# Mutating a nanobody against a KTSC domain-containing protein

The nanobody covered a patch of helices and adjoining loops on a KTSC domain-containing protein from Hyphomicrobiales. Glutamates lay along one side of this surface, while histidines, lysines and a few hydrophobic side chains made up much of the rest. Every structure and binding effect described here was computed, and none was measured.

Target sequence: MHMKPVKSSMISQVGYDAAKKVLHVHFPSGAQYEYHEVEPETHLALISAKSIGQHFIKHVRGVFKHRQIEATK

Starting nanobody: QVQLVESGGGLVQAGGSLRLSCAASGITVSTNWMAWYRQDPGKQRALVARIYRSGGTHYDDSVKGRFTISRDNAKNTVHLQMNSLKPEDTAVYYCNAEDISTGVEYWGQGTQVTVSS

Residues were numbered sequentially along each chain, without an antibody numbering scheme. At the start, binder Trp33 in CDR1 lay against target Glu41, Thr42, Ala45 and His59. CDR2 gathered around target Glu41, and CDR3 reached target His55, Lys58 and His59. Each step mutated the best design so far, called the parent, and was compared with it.

## Step 1: R53H+V104E+E105D

In CDR2, binder Arg53 had formed a salt bridge and a backbone hydrogen bond with target Glu41. In CDR3, Val104 had no lasting contact, and Glu105 paired with target Lys58. The modelled interaction became stronger, and this variant became the parent.

His53 only grazed Glu41, Glu104 found no stable partner, and Asp105 kept the salt bridge. Binder Tyr52 and His58 gained hydrogen bonds to target Glu39, while binder Trp33, Ser54 and His58 gave up others. This rearrangement may have offset the loss of the arginine, but no single mutation could be credited.

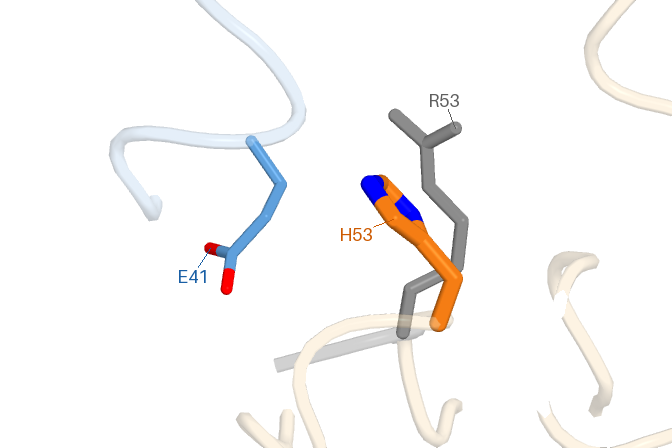
R53H beside target Glu41, with the old side chain in gray, the new one in orange and target residues in blue. Each close-up shows one of several predicted models, with close polar atoms joined by dashes; the discussion ignores those that don't recur across predictions.

## Step 2: G56N

Binder Gly56 in CDR2 had only brushed target Glu41. Asparagine was predicted to be very harmful and was discarded. The variant could not be placed reliably on the target, perhaps because the loop needed glycine's small size or backbone freedom.

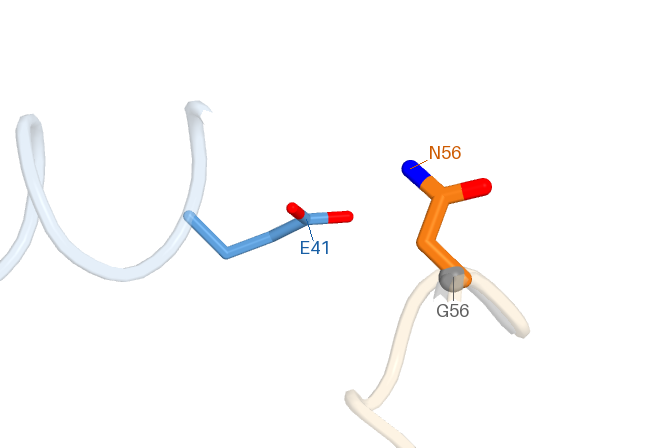
G56N laid onto the parent's pose, near target Glu41.

## Step 3: Y52I+S54G+D105Q

Binder Tyr52 had hydrogen-bonded to target Glu39 and Thr42 and rested against Glu39 and Glu41. Binder Ser54 had hydrogen-bonded to Glu41, and Asp105 had paired with target Lys58. The modelled interaction weakened sharply, so the parent stayed.

No dependable pose emerged. Hydroxyl groups facing the glutamates and a charge facing the lysine had been removed together, and any of these losses could have contributed.

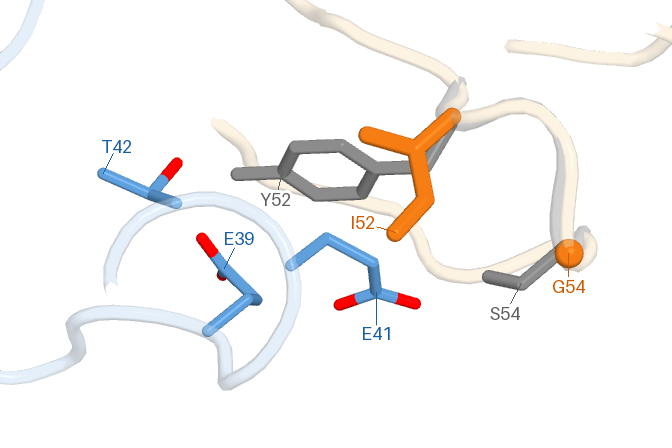
Y52I and S54G laid onto the parent's pose, with target Glu39, Glu41 and Thr42.

## Step 4: Y52F

This mutation removed only the hydroxyl of binder Tyr52, which had hydrogen-bonded to target Glu39 and Thr42. It was predicted to be harmful and was not kept. Phe52 still lay against Glu39 and Glu41 but made no hydrogen bonds, suggesting that ring packing alone served this polar site less well.

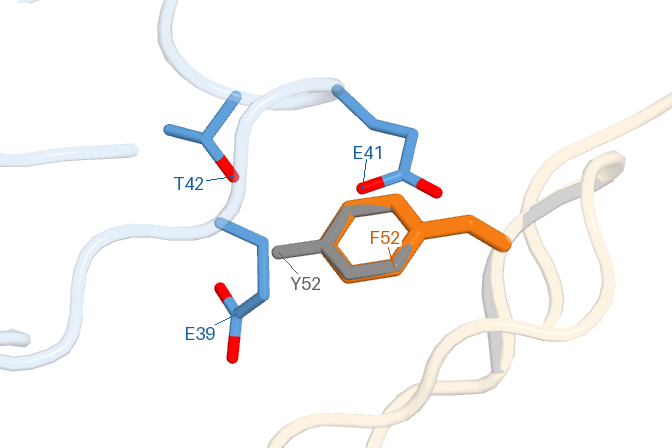
Y52F among target Glu39, Glu41 and Thr42.

## Step 5: R50K+G56R+T57V

Binder Arg50, Gly56 and Thr57, all in CDR2, had made marginal contact with target His59, Glu41 and Glu39, respectively. Replacing them greatly weakened the modelled interaction, and the parent was retained.

The complex had no convincing arrangement. In light of step 2, losing Gly56 was a plausible cause, even though arginine complemented the nearby acidic residues in charge. The other mutations could not be excluded.

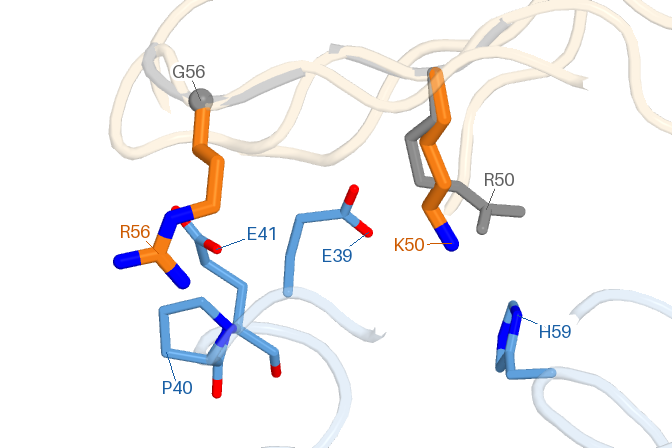
G56R and R50K laid onto the parent's pose, with target Glu39, Pro40, Glu41 and His59.

## Step 6: E98V

Binder Glu98 in CDR3 had made a salt bridge to target Lys58 and a hydrogen bond to His59. Valine was predicted to be helpful and was carried forward.

Val98 packed against His59, while binder Trp33 lost contact with that histidine. Binder Leu47 in the framework now met target Val63, and binder His58 settled against target Glu37 and hydrogen-bonded to its backbone. Burying a carboxylate costs hydration energy, so a compact nonpolar side chain may have seated the binder better despite the lost salt bridge.

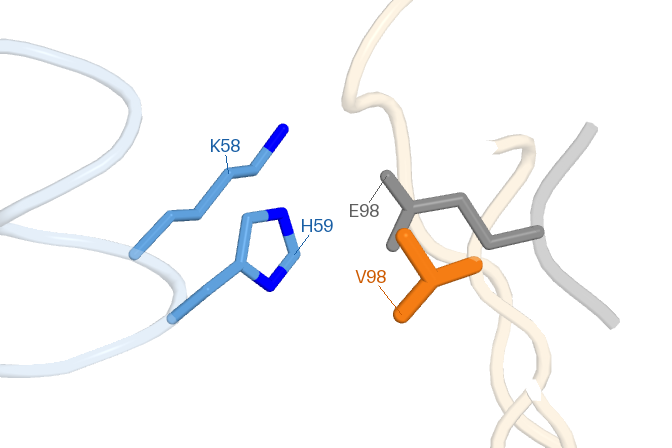
E98V next to target Lys58 and His59.

## Step 7: G103S

Binder Gly103 in CDR3 had hydrogen-bonded to target His59 through its backbone. With serine, the modelled interaction grew stronger, giving a new parent. Ser103 preserved that bond and added one to target His55, so its small polar side chain probably supplied an extra anchor without displacing the loop.

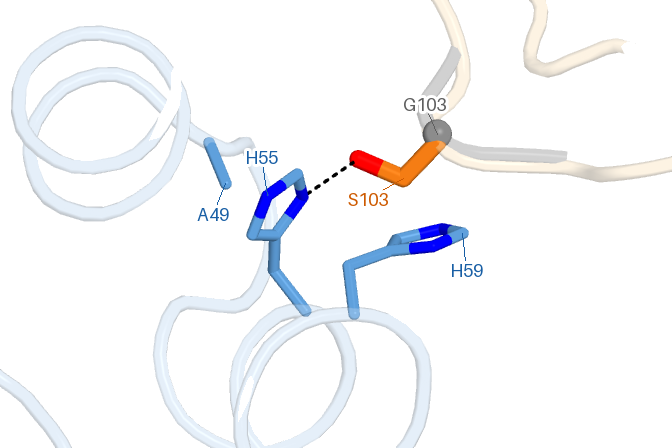
G103S with target Ala49, His55 and His59.

## Step 8: W33F+S101D+S103G

Binder Trp33 had rested on target Glu41, Thr42 and Ala45. In CDR3, Ser101 had skimmed target Lys50, and Ser103 had bonded to His55 and His59. The combination was predicted to be severely harmful and was dropped.

Its position on the target was uncertain. Restoring glycine undid step 7, but earlier parents had docked with Gly103, so the smaller ring at 33 or the new charge at 101 probably contributed too.

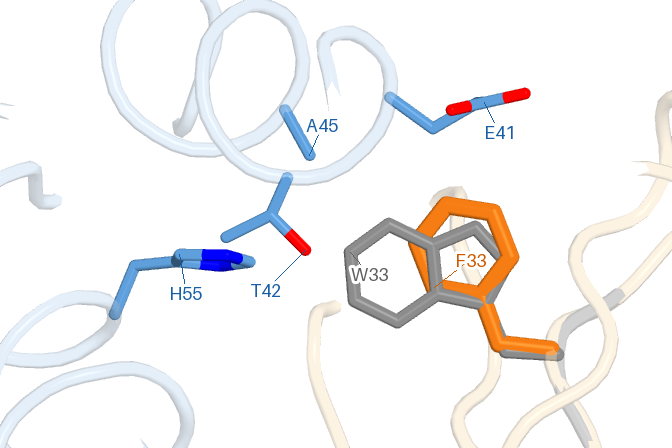
W33F laid onto the parent's pose, with target Glu41, Thr42, Ala45 and His55.

## Step 9: Y52F

Y52F was tested again in the current parent, where binder Tyr52 still hydrogen-bonded to target Glu39 and Thr42. This time the modelled interaction was much weaker, and tyrosine stayed. Phe52 again retained only the packing against Glu39 and Glu41. This supported a role for the hydroxyl, although the contacts did not explain the larger penalty.

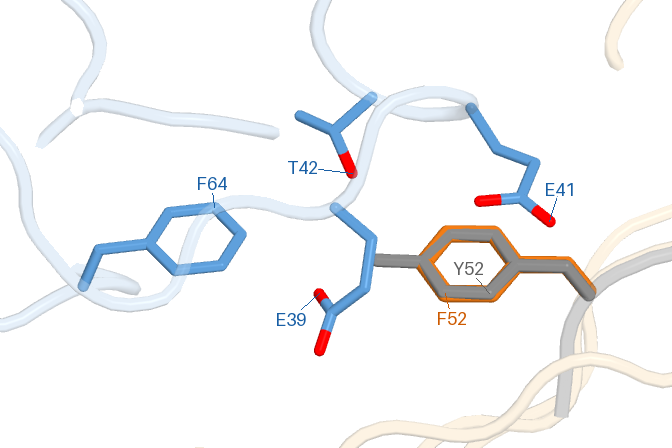
Y52F with target Glu39, Glu41, Thr42 and Phe64.

## Step 10: T57V

Binder Thr57 had been in faint contact with target Glu39. Valine alone was predicted to be harmless but offered no clear gain, so the parent stood. Val57 was equally peripheral, suggesting that the hydroxyl mattered little and that T57V was an unlikely cause of the loss in step 5.

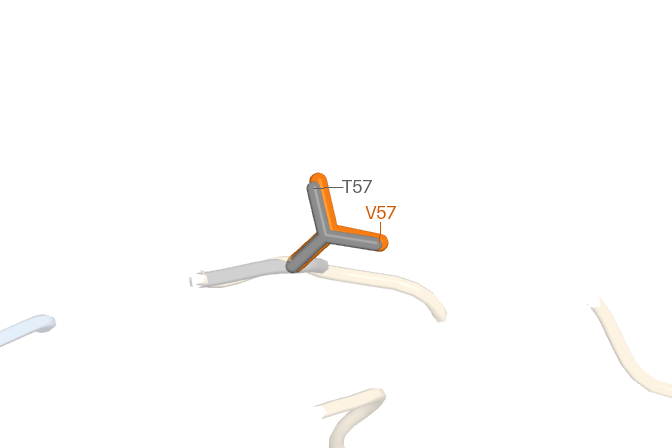
T57V, with no target residue close enough to be drawn.

## Step 11: S101A

Binder Ser101 had just reached target Lys50. Alanine left the modelled interaction essentially unchanged and was not adopted. Ala101 made no persistent contact, so the serine had apparently contributed little.

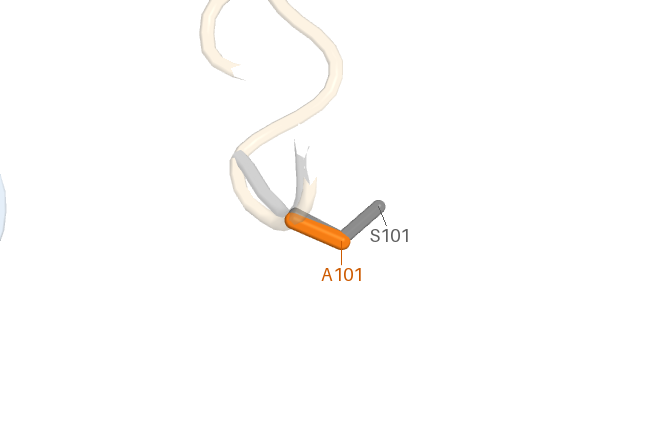
S101A, with no target residue near enough to be shown.

## Step 12: W33L

Binder Trp33, which spanned target Glu41, Thr42 and Ala45, was now replaced on its own. Leucine was predicted to be highly harmful and was rejected. No trustworthy pose remained. The broad, flat indole probably covered this helical surface in a way that a smaller side chain could not, which was also consistent with step 8.

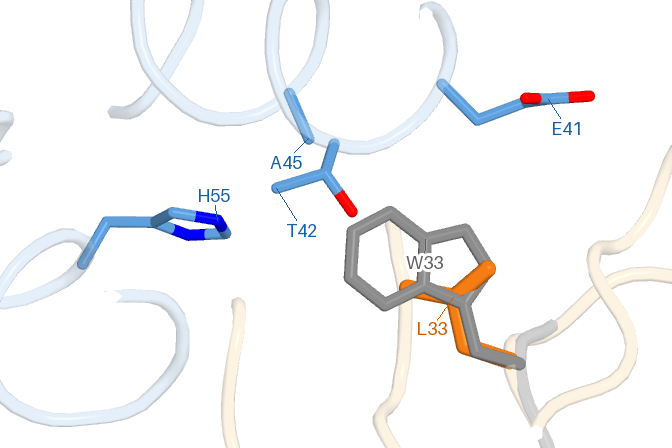
W33L laid onto the parent's pose, with target Glu41, Thr42, Ala45 and His55.

## Step 13: T57R

Binder Thr57, at the fringe of target Glu39, was changed to arginine. The modelled interaction stayed about the same, and the parent was kept. Arg57 formed no salt bridge and hardly met the glutamate. As with valine, the side chain seemed too far from the interface to matter.

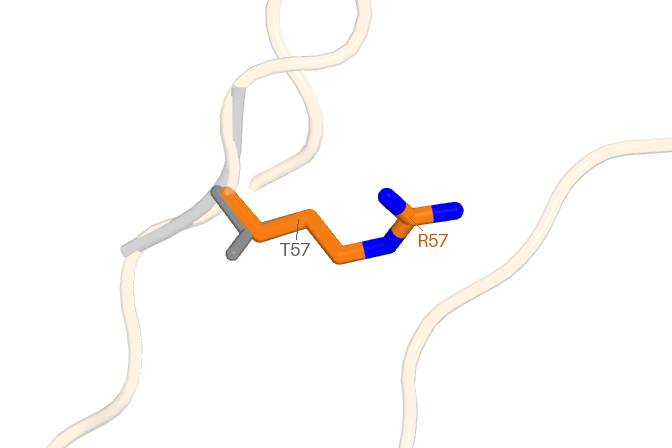
T57R, with no target residue within drawing range.

## Step 14: S103A

Binder Ser103 had hydrogen-bonded to target His55 and, through its backbone, to His59. Alanine made the modelled interaction far weaker and was set aside. Ala103 kept the backbone bond but lost the one to His55. Together with step 7, this pointed to the hydroxyl as the useful feature of serine.

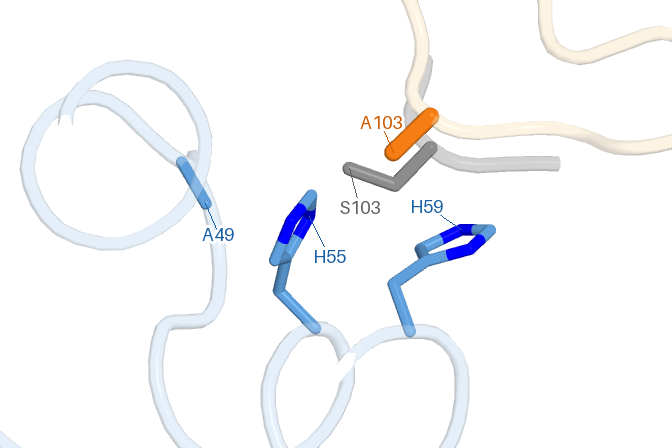
S103A with target Ala49, His55 and His59.

## Step 15: H58G+V98H+S103H

Binder His58 in CDR2 had packed against target Glu37, Glu39 and Phe64, hydrogen-bonding to Glu39 and the Glu37 backbone. Binder Val98 had leaned on target His59, and Ser103 had bonded to His55 and His59. A very harmful effect was predicted, and the parent remained.

The variant lacked a credible pose. Glycine may have left a gap while the new histidines crowded those of the target, but these effects could not be separated.

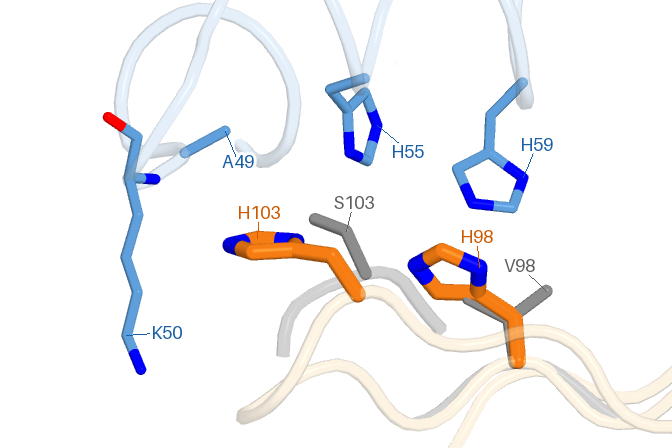
S103H and V98H laid onto the parent's pose, with target Ala49, Lys50, His55 and His59.

## Step 16: H58T

Only binder His58, which contacted target Glu37, Glu39 and Phe64, was changed here. The modelled interaction weakened greatly, and threonine was not kept. The binder again had no well-defined placement. Although threonine can form hydrogen bonds, it probably lacked the reach and flat surface that let the imidazole bond and pack at once.

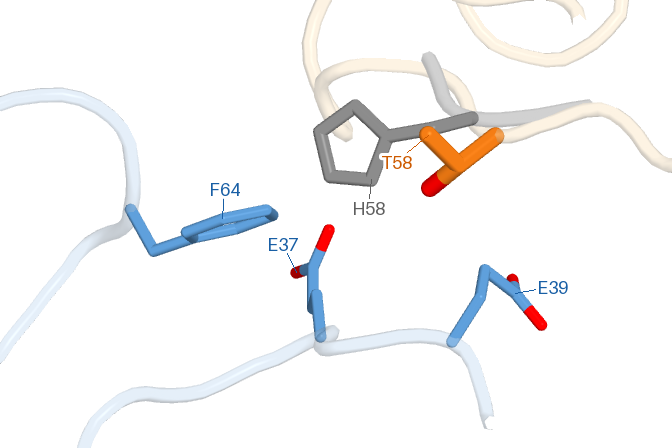
H58T laid onto the parent's pose, with target Glu37, Glu39 and Phe64.

## The final design

The best design was the parent from step 7, carrying R53H+E98V+G103S+V104E+E105D.

Final nanobody: QVQLVESGGGLVQAGGSLRLSCAASGITVSTNWMAWYRQDPGKQRALVARIYHSGGTHYDDSVKGRFTISRDNAKNTVHLQMNSLKPEDTAVYYCNAVDISTSEDYWGQGTQVTVSS

Its interface was predicted with confidence, and its modelled interaction was far stronger than at the start. Binder Glu104 now made the salt bridge to target Lys58, while Asp105 lay against His59. In the framework, binder Lys64 paired with target Glu37, and binder Asp61 paired with target Lys65 despite lying near the like-charged Glu37.

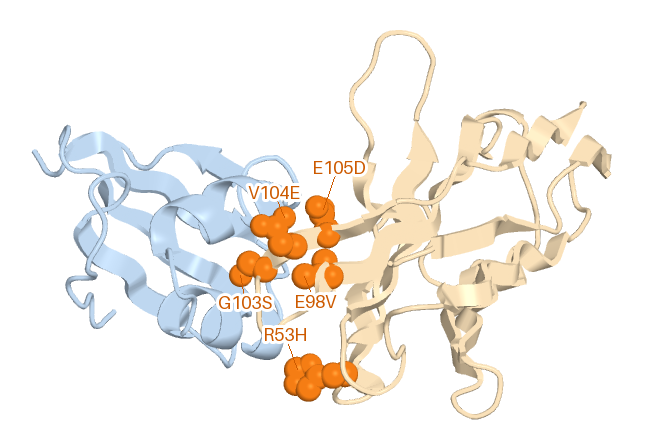
The final complex, with the target in pale blue, the binder in pale orange and side chains that differ from the start as orange spheres.

## What this target wants from a binder

The predictions favored a broad aromatic side chain, tryptophan, at binder position 33, over target Glu41, Thr42 and Ala45. Around the target's glutamates they favored rings that also form hydrogen bonds: tyrosine at binder position 52 and histidine at 58. Against the target's histidines they favored a compact nonpolar valine at binder position 98 and a small hydroxyl-bearing serine at 103. Binder Ser54 and an acidic partner for target Lys58 accompanied these contacts, though neither was tested alone.

The changes to avoid, according to the predictions, were shrinking binder Trp33 or His58, removing the hydroxyl of Tyr52 or Ser103, and adding bulk at Gly56. Binder position 57 tolerated valine or arginine, and 101 tolerated alanine, without benefit. Salt bridges alone were a poor guide, since the modelled interaction strengthened in steps that gave up those of binder Arg53 and Glu98.